# A nanobody against a Micrococcales transcriptional regulator

A serine near the end of a helix is the landmark of this site, with the nanobody's N-terminus, CDR1 and CDR3 converging on it. The target is a transcriptional regulator from Micrococcales, possibly just one domain of it. All structures and binding changes here come from prediction, not from the lab.

Target: MPELAVNEVLHAPVRLNIMAALASIGPGDRISYSRLQEVLEVTSGNLTSHLRKLEEAGYIHQEKRFVKRSPVTEVRLSKRGLREFDSYIEQLRGFLDGVDECRTQTSGHPHDARTR

Starting nanobody: QVQLVETGGGLVQTGGSLRLSCKASGRTPYIAAMGWFRQAPGKERDFVAKIKASSGTTTYADSVKGRFTISRDNASNMVYLLMNNLKPEDTAVYYCAAFVNPLALSNEAKKYLYWGQGTQVTVSS

Predicted complex (target, then binder):
């Protein structure tokens, strides 16, 4: 029965941040590996490992190019990756809305706290 | 992509006030924070203030704390910088910027993915 079904690929903090950055860009555009590393404040080994996992899941594409004789890896979101990210965020939002409803009913001014 | 457009710059006397506005458009649900930076001639972009999209938590550079106020209107995707008690050293091009990493907020300009074109603020003696 329905419990929060967590997308384990997206549930990692670093991978969530990668996908958030890529989702802000959109599936039609690219960002360089070095720019993404700078924005996310991660080590190159850590970023490379997480990008591989996202690519294996089909959520991103990595393409190697040369710019001014230097190798540049570019990263972009796949259409499937965008759908899965938006679905994951929607599930989280639904969970958080349920928590807020519970807090509103139980965590308002506790009327009985003064009489206890 | 996210687009940012600043308005509200201009010339003002020392001690005066000015309000800058920044309109965000495009893929705005994916922004984690918005902020303001400023750049005087020959200098790097310096952090001024930021506001977190989820909580509204504000952070200010020491040089503007108590004089500047950042605020956000979520319904219109607007961020404002109210600048009071302006000084000549506040003269700069002011840039709106957007940060997308929800887990690690930063005051470093290079960490902000999106930027406006800037608006000039000149404070005369």
């Amino acid at each position: 029965m329905p419990e929060l079904a967590v997308n384990e690929v997206l549930h990692a903090p670093v991978r969530l941040n990668i996908m958030a950055a890529l989702a802000s860009i959109g599936p039609g555009d690219r960002i360089s590996y070095s720019r993404l590393q700078e924005v996310l404040e991660v080590t190159s080994g850590n970023l490379t490992s997480h990008l591989r996992k996202l690519e294996e899941a089909g959520y991103i594409h990595q393409e190697k190019r040369f710019v001014k004789r230097s190798p540049v890896t570019e990263v972009r979101l796949s259409k499937r990756g965008l759908r899965e990210f938006d679905s994951y965020i929607e599930q989280l939002r639904g969970f958080l809305d349920g928590v807020d409803e519970c807090r509103t009913q139980t965590s308002g001014h506790p009327h009985d706290a003064r009489t206890r | 992509q996210v687009q940012l457009v600043e308005t509200g710059g201009g010339l003002v006397q020392t001690g005066g006030s000015l309000r800058l506005s920044c309109k965000a458009s495009g893929r705005t649900p994916y922004i984690a924070a918005m902020g303001w930076f400023r750049q005087a001639p020959g200098k790097e972009r310096d952090f001024v203030a930021k506001i977190k999209a989820s909580s509204g938590t504000t952070t200010y550079a020491d040089s503007v704390k108590g004089r500047f106020t950042i605020s956000r209107d979520n319904a219109s995707n607007m961020v404002y910088l109210l600048m009071n008690n302006l000084k000549p050293e506040d003269t700069a091009v002011y840039y709106c910027a957007a940060f997308v990493n929800p887990l690690a907020l930063s005051n470093e300009a290079k960490k902000y993915l999106y930027w406006g074109q800037g608006t000039q603020v000149t404070v005369s003696s």

Numbering runs sequentially along each chain, without an antibody scheme. The serine is the target's S24. In the starting model, the binder's Q1, R27, Y30 and Y114 gather around it, while the rest of CDR3 stretches from the target's P13 and N17 to its R35, E38 and E41. Each step mutates the template, meaning the best design so far, and is judged against it.

## The far end of CDR3

The first step combines K to N at position 111 with Y to S at position 114, and ranks worse. The binder's K111 lies along the target's E38 and V39 and forms a salt bridge with E41, while its Y114 hydrogen-bonds to S24 and the backbone there. The variant cannot be placed reliably. Losing either the charge or the ring's reach could be responsible.

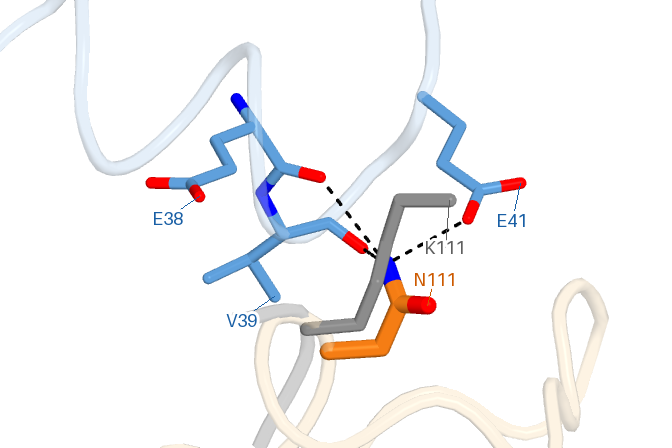
K to N at position 111 near E38, V39 and E41, with the old side chain gray, the new one orange and target residues blue. Each close-up shows one of several predicted models, with close polar atoms joined by dashes; only those that persist from model to model count as bonds in the text.

K to R at position 111, on its own, is computed to be strongly unfavorable. Arginine could in principle still pair with the target's E41, yet no dependable complex emerges. Positive charge alone seems insufficient, and lysine's slimmer tip may fit this patch better.

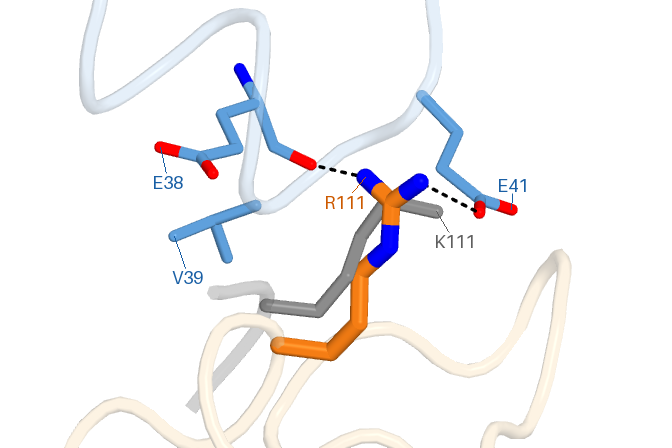
K to R at position 111, beside the target's E38, V39 and E41.

With L to R at position 113, the predicted effect is strongly negative. The leucine rests against the target's I25, and the arginine variant has no trustworthy pose. A long, charged side chain is probably a poor partner for that hydrophobic surface, especially with the target's R35 nearby.

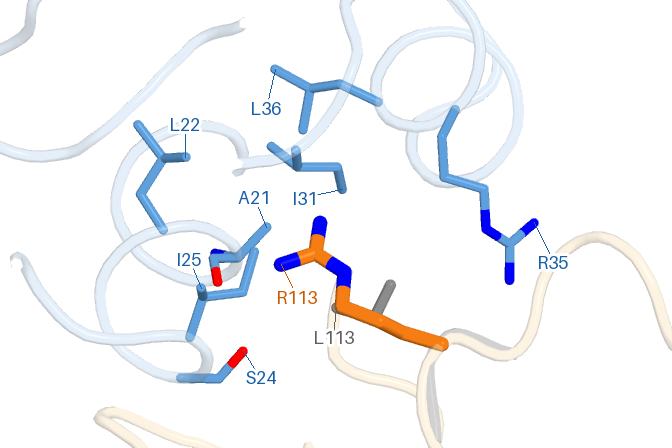
L to R at position 113, overlaid on the earlier pose near I25, I31 and R35.

## CDR1 and the flanks of CDR3

Pairing Y to F at position 30 with L to I at position 113 ranks far worse. In CDR1, Y30 sets its ring against the target's A23, S24 and F85 and hydrogen-bonds to D86. Phenylalanine lacks the hydroxyl for that bond, and isoleucine reshapes the side chain facing I25. The binding mode becomes uncertain, and the blame cannot be divided.

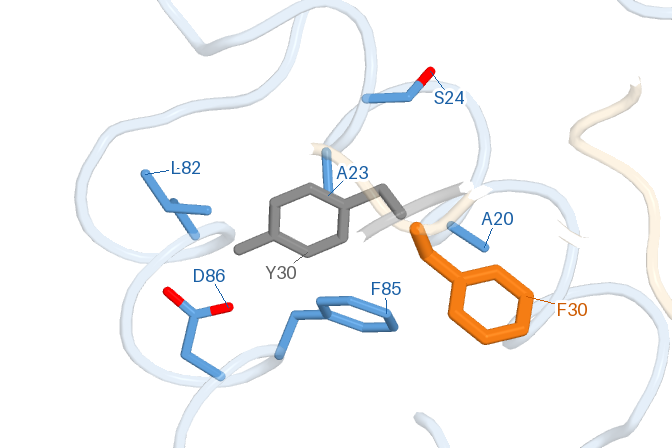
Y to F at position 30, overlaid on the earlier pose near A23, S24, F85 and D86.

L to V at position 113 is also computed to be very unfavorable, with no credible placement. Valine is hydrophobic but shorter, and like isoleucine it branches close to the backbone. The contact with the target's I25 appears to depend on leucine's length and shape.

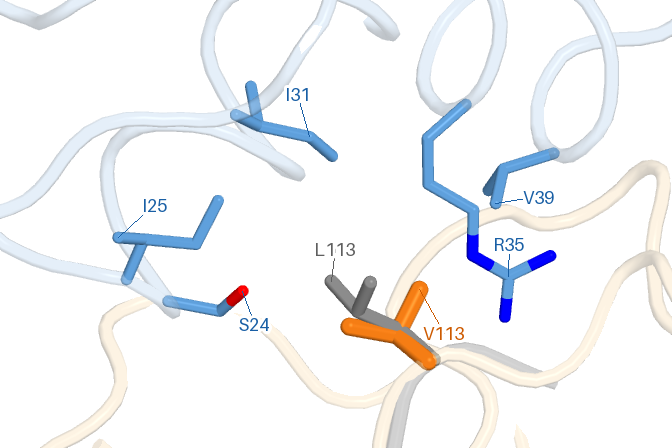
L to V at position 113, overlaid on the earlier pose near S24, I25 and V39.

Next come Y to Q at position 30 and E to N at position 108, whose joint predicted effect is strongly negative. The binder's E108 sits near the target's E41, so neutralizing it should ease some repulsion. Glutamine, however, gives up the ring that meets F85. The pose is unresolved, and any benefit at 108 stays hidden.

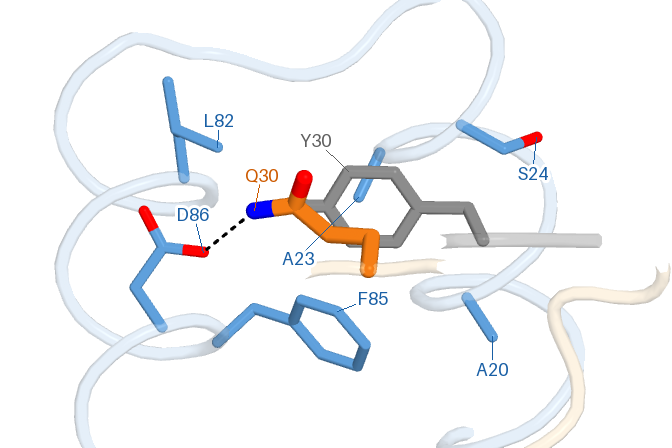
Y to Q at position 30, with the target's A23, S24, F85 and D86.

P to K at position 29 ranks better. This CDR1 proline has no consistent contact with the target, whereas lysine reaches D86 and forms a salt bridge. The gain plausibly comes from adding a complementary charge while leaving Y30 in place. K29 joins the template.

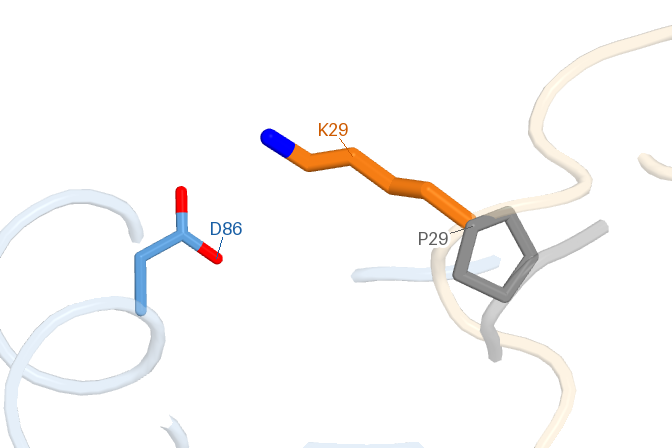
P to K at position 29, next to the target's D86.

V to E at position 100 ranks far worse. This CDR3 valine touches the target's A21, a methyl group with nothing to offer a carboxylate. The variant has no reliable pose, but the cost of burying a charge is a likely reason.

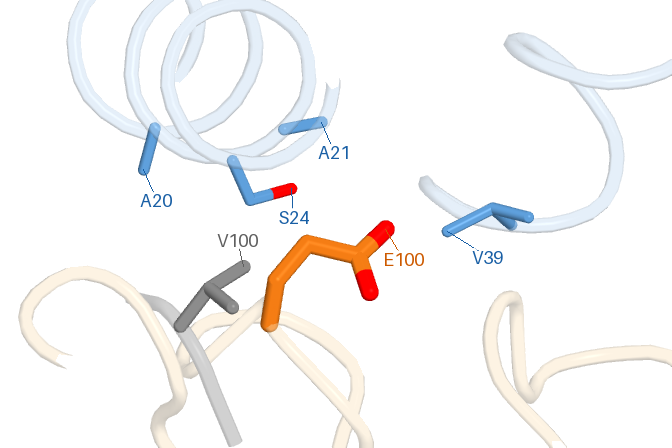
V to E at position 100, facing the target's A20, A21 and S24.

For Y to E at position 30, the computed effect is strongly unfavorable. The mutation removes the ring lying against the target's A23, S24 and F85 and brings a negative charge toward D86. Both changes could explain why the complex is no longer well defined.

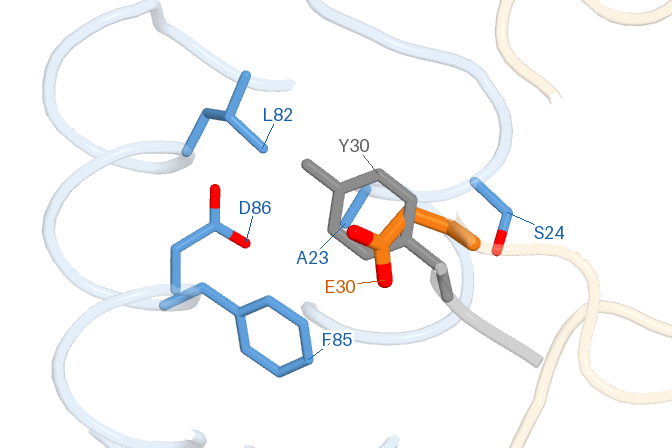
Y to E at position 30, near the target's A23, F85 and D86.

Y to I at position 30 likewise ranks far below the template, again without a settled pose. Isoleucine keeps the position hydrophobic but has neither a flat face for the target's F85 nor a hydroxyl for D86. Hydrophobicity by itself does not seem to be enough.

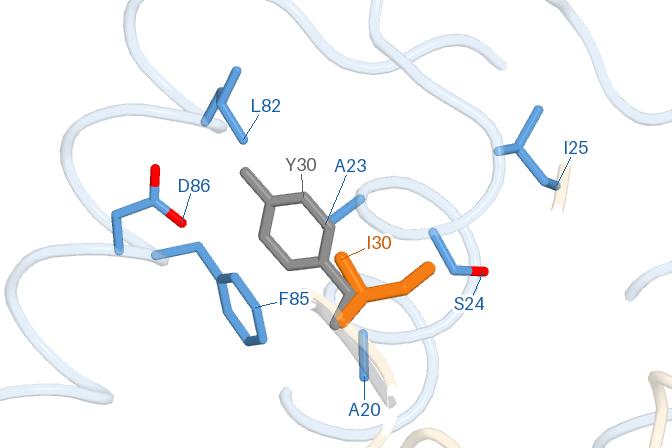
Y to I at position 30, overlaid on the earlier pose near A23, F85 and D86.

## The body of CDR3

Together, P to I at position 102 and A to V at position 104 are computed to be strongly favorable. In this template the proline touches the target's L16. Isoleucine keeps that contact, leans on N17 and hydrogen-bonds to it through the backbone, perhaps because replacing proline frees an amide NH. V104 just grazes the target's E41, where alanine had no lasting contact, and the binder's N101 gains a hydrogen bond to the backbone of V39. The loop seems to seat better, though neither mutation can be credited alone. Both are carried forward.

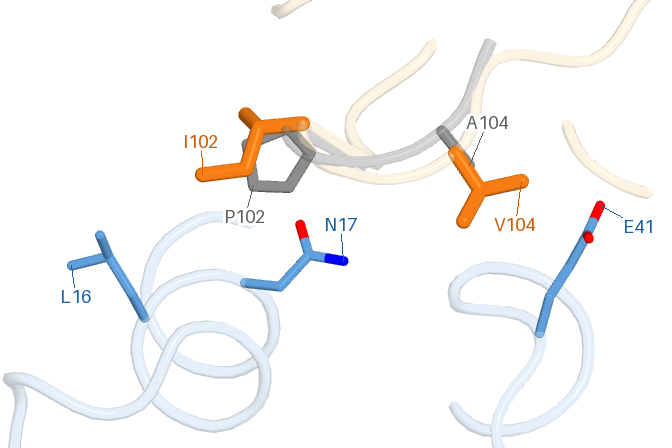
P to I at position 102 and A to V at position 104 near L16, N17 and E41, with the old binder overlaid on the new pose.

L to Q at position 105 with Y to F at position 112 has a positive predicted effect. Neither residue at 105 engages the target consistently, and 112 keeps its backbone hydrogen bond to R35, which needs no hydroxyl. The binder's L103 newly touches the target's V14, hinting at a small shift of the loop, but the contacts do not really explain the gain. The template takes both mutations.

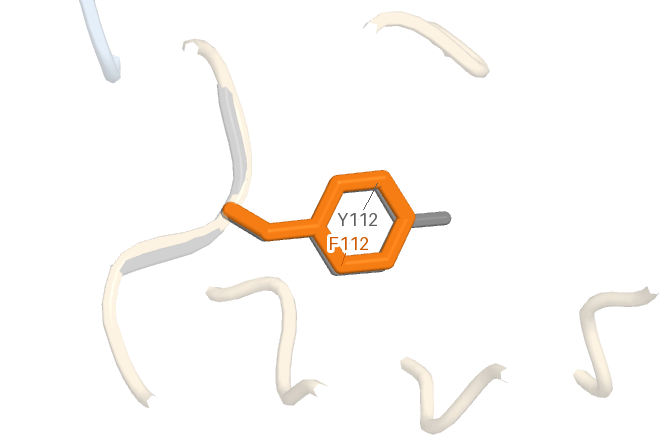
Y to F at position 112, with no target residue close enough to be drawn.

## Around S24 and I25

Y to R at position 114 ranks far worse. Arginine touches the target's I25 but loses tyrosine's hydrogen bonds to the S24 side chain and the backbone of S24 and I25. Its neighbors rearrange too: the binder's V2 now engages S24, while R27 leaves A23, S24 and G26 for L82. The tyrosine appears to organize this whole corner.

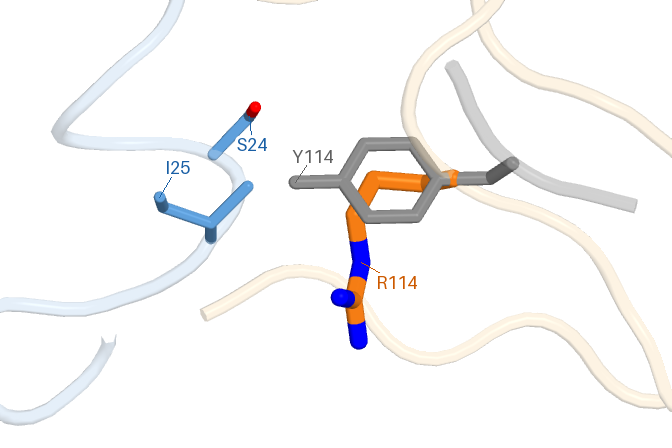
Y to R at position 114, beside the target's S24 and I25.

The combination of L to E at position 113 and Y to D at position 114 is computed to be very unfavorable. Carboxylates replace both the leucine against the target's I25 and the tyrosine bonded to S24. No convincing pose remains, in keeping with the other substitutions at these positions.

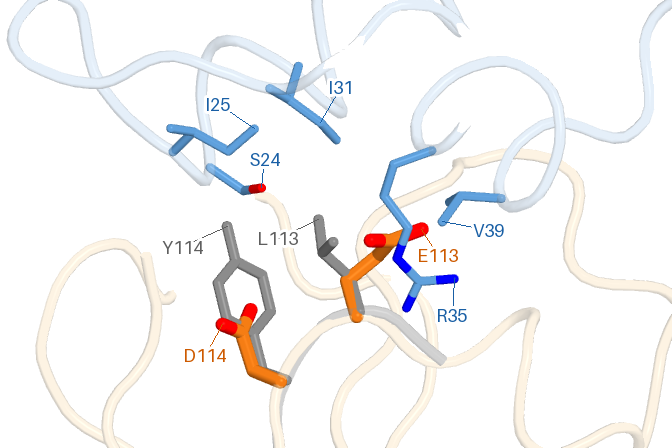
L to E at position 113 and Y to D at position 114, overlaid on the earlier pose near S24, I25 and R35.

## Along the N17 helix

With R to Q at position 27 and N to M at position 101, the predicted effect is strongly negative. The binder's R27 hydrogen-bonds to the backbone of A23 and lies over S24 and G26. Its N101 links the target's N17 to the backbone of V39 and L40. Glutamine is shorter than arginine, and methionine cannot reproduce asparagine's hydrogen bonds. Either change might account for the uncertain placement.

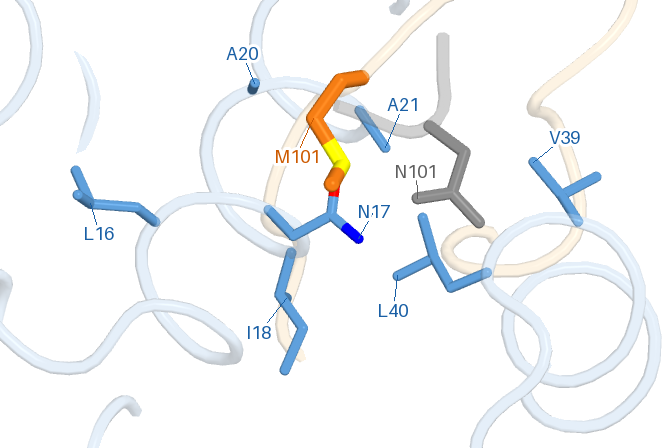
N to M at position 101, overlaid on the earlier pose near N17, V39 and L40.

Y to F at position 30, this time with L to F at position 103, ranks worse. F30 keeps the target's A23 and F85 and picks up A20 and I89, but loses S24 and the hydrogen bond to D86. F103 holds P13 and N17 but gives up V14. The binder's K29 also ends up near the target's like-charged R93. The new hydrophobic contacts apparently fail to repay these combined costs.

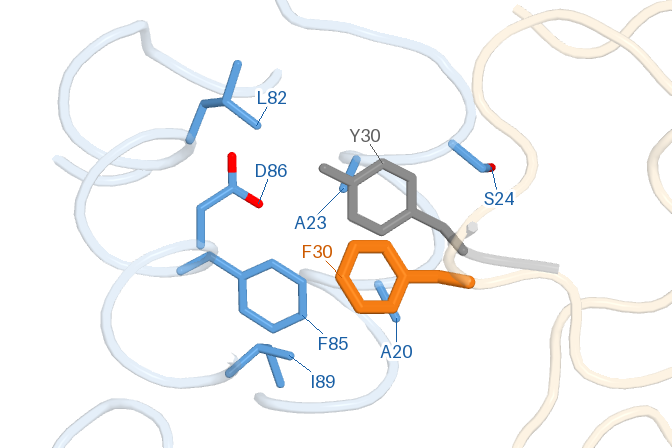
Y to F at position 30, among the target's A20, A23, F85, D86 and I89.

R to N at position 27 together with V to K at position 104 ranks far worse. Asparagine probably cannot match arginine's reach to the target's A23 backbone. Lysine might be expected to suit E41, against which V104 now rests, but the complex is too uncertain to show a salt bridge or to separate the mutations.

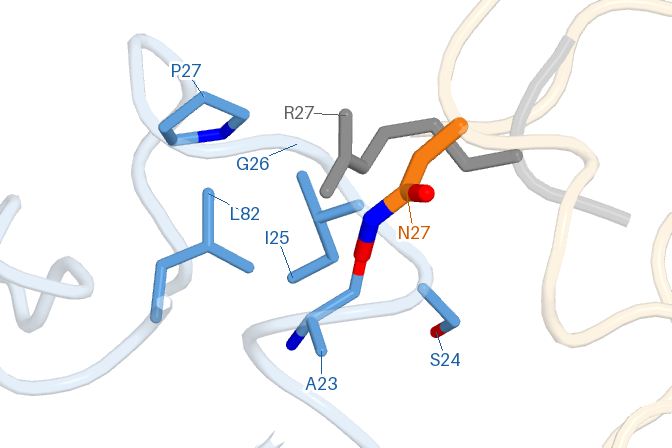
R to N at position 27, near the target's A23, S24 and G26.

I to T at position 102 is computed to be strongly unfavorable, and leaves no dependable pose. Threonine has the same backbone NH and similar branching, so it could in principle keep the hydrogen bond to the target's N17. That suggests isoleucine's larger, nonpolar side chain matters in its own right.

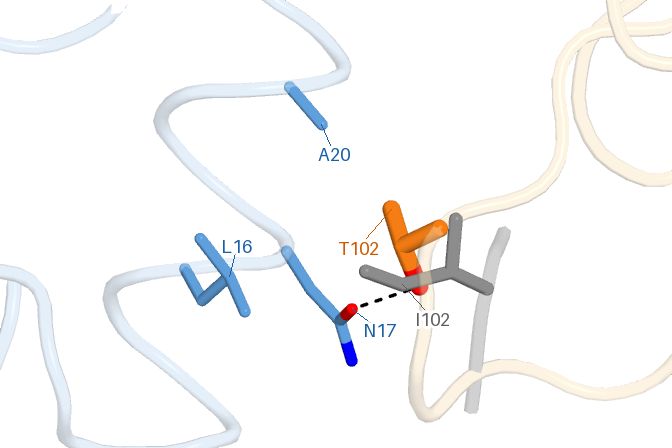
I to T at position 102, beside the target's L16, N17 and A20.

## What this target wants

The best design carries K29, I102, V104, Q105 and F112. It ranks far better than the start, and its predicted interface is confident.

Final nanobody: QVQLVETGGGLVQTGGSLRLSCKASGRTKYIAAMGWFRQAPGKERDFVAKIKASSGTTTYADSVKGRFTISRDNASNMVYLLMNNLKPEDTAVYYCAAFVNILVQSNEAKKFLYWGQGTQVTVSS

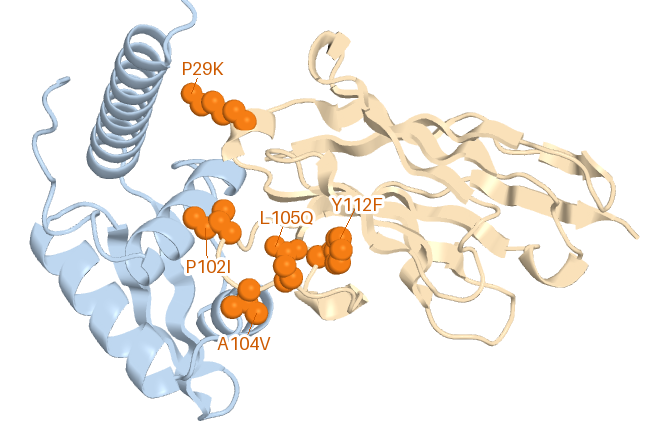
The final complex, with the target pale blue, the binder pale orange and the side chains that differ from the start as orange spheres.

Around the target's S24, the predictions favor tyrosines at binder positions 30 and 114, each offering a ring and a hydrogen bond, and leucine at 113 against I25. R27 and N101 supply hydrogen bonds to the target's backbone and look worth keeping, although each was changed only alongside another mutation.

Facing the target's P13 to A21, the preference is for nonpolar side chains: V100, I102 and L103. The acidic E38 and E41 suit lysine at 111, while positions 110 and 112 hold R35 through their backbones. Lysine is also favored over proline at 29, though its salt bridge to D86 is not a steady feature of the final model.

The predictions argue against charge at 100, 113 or 114, a smaller polar residue at 102, and loss of the ring at 30. Even conservative swaps, such as arginine at 111 or valine at 113, are computed to be costly.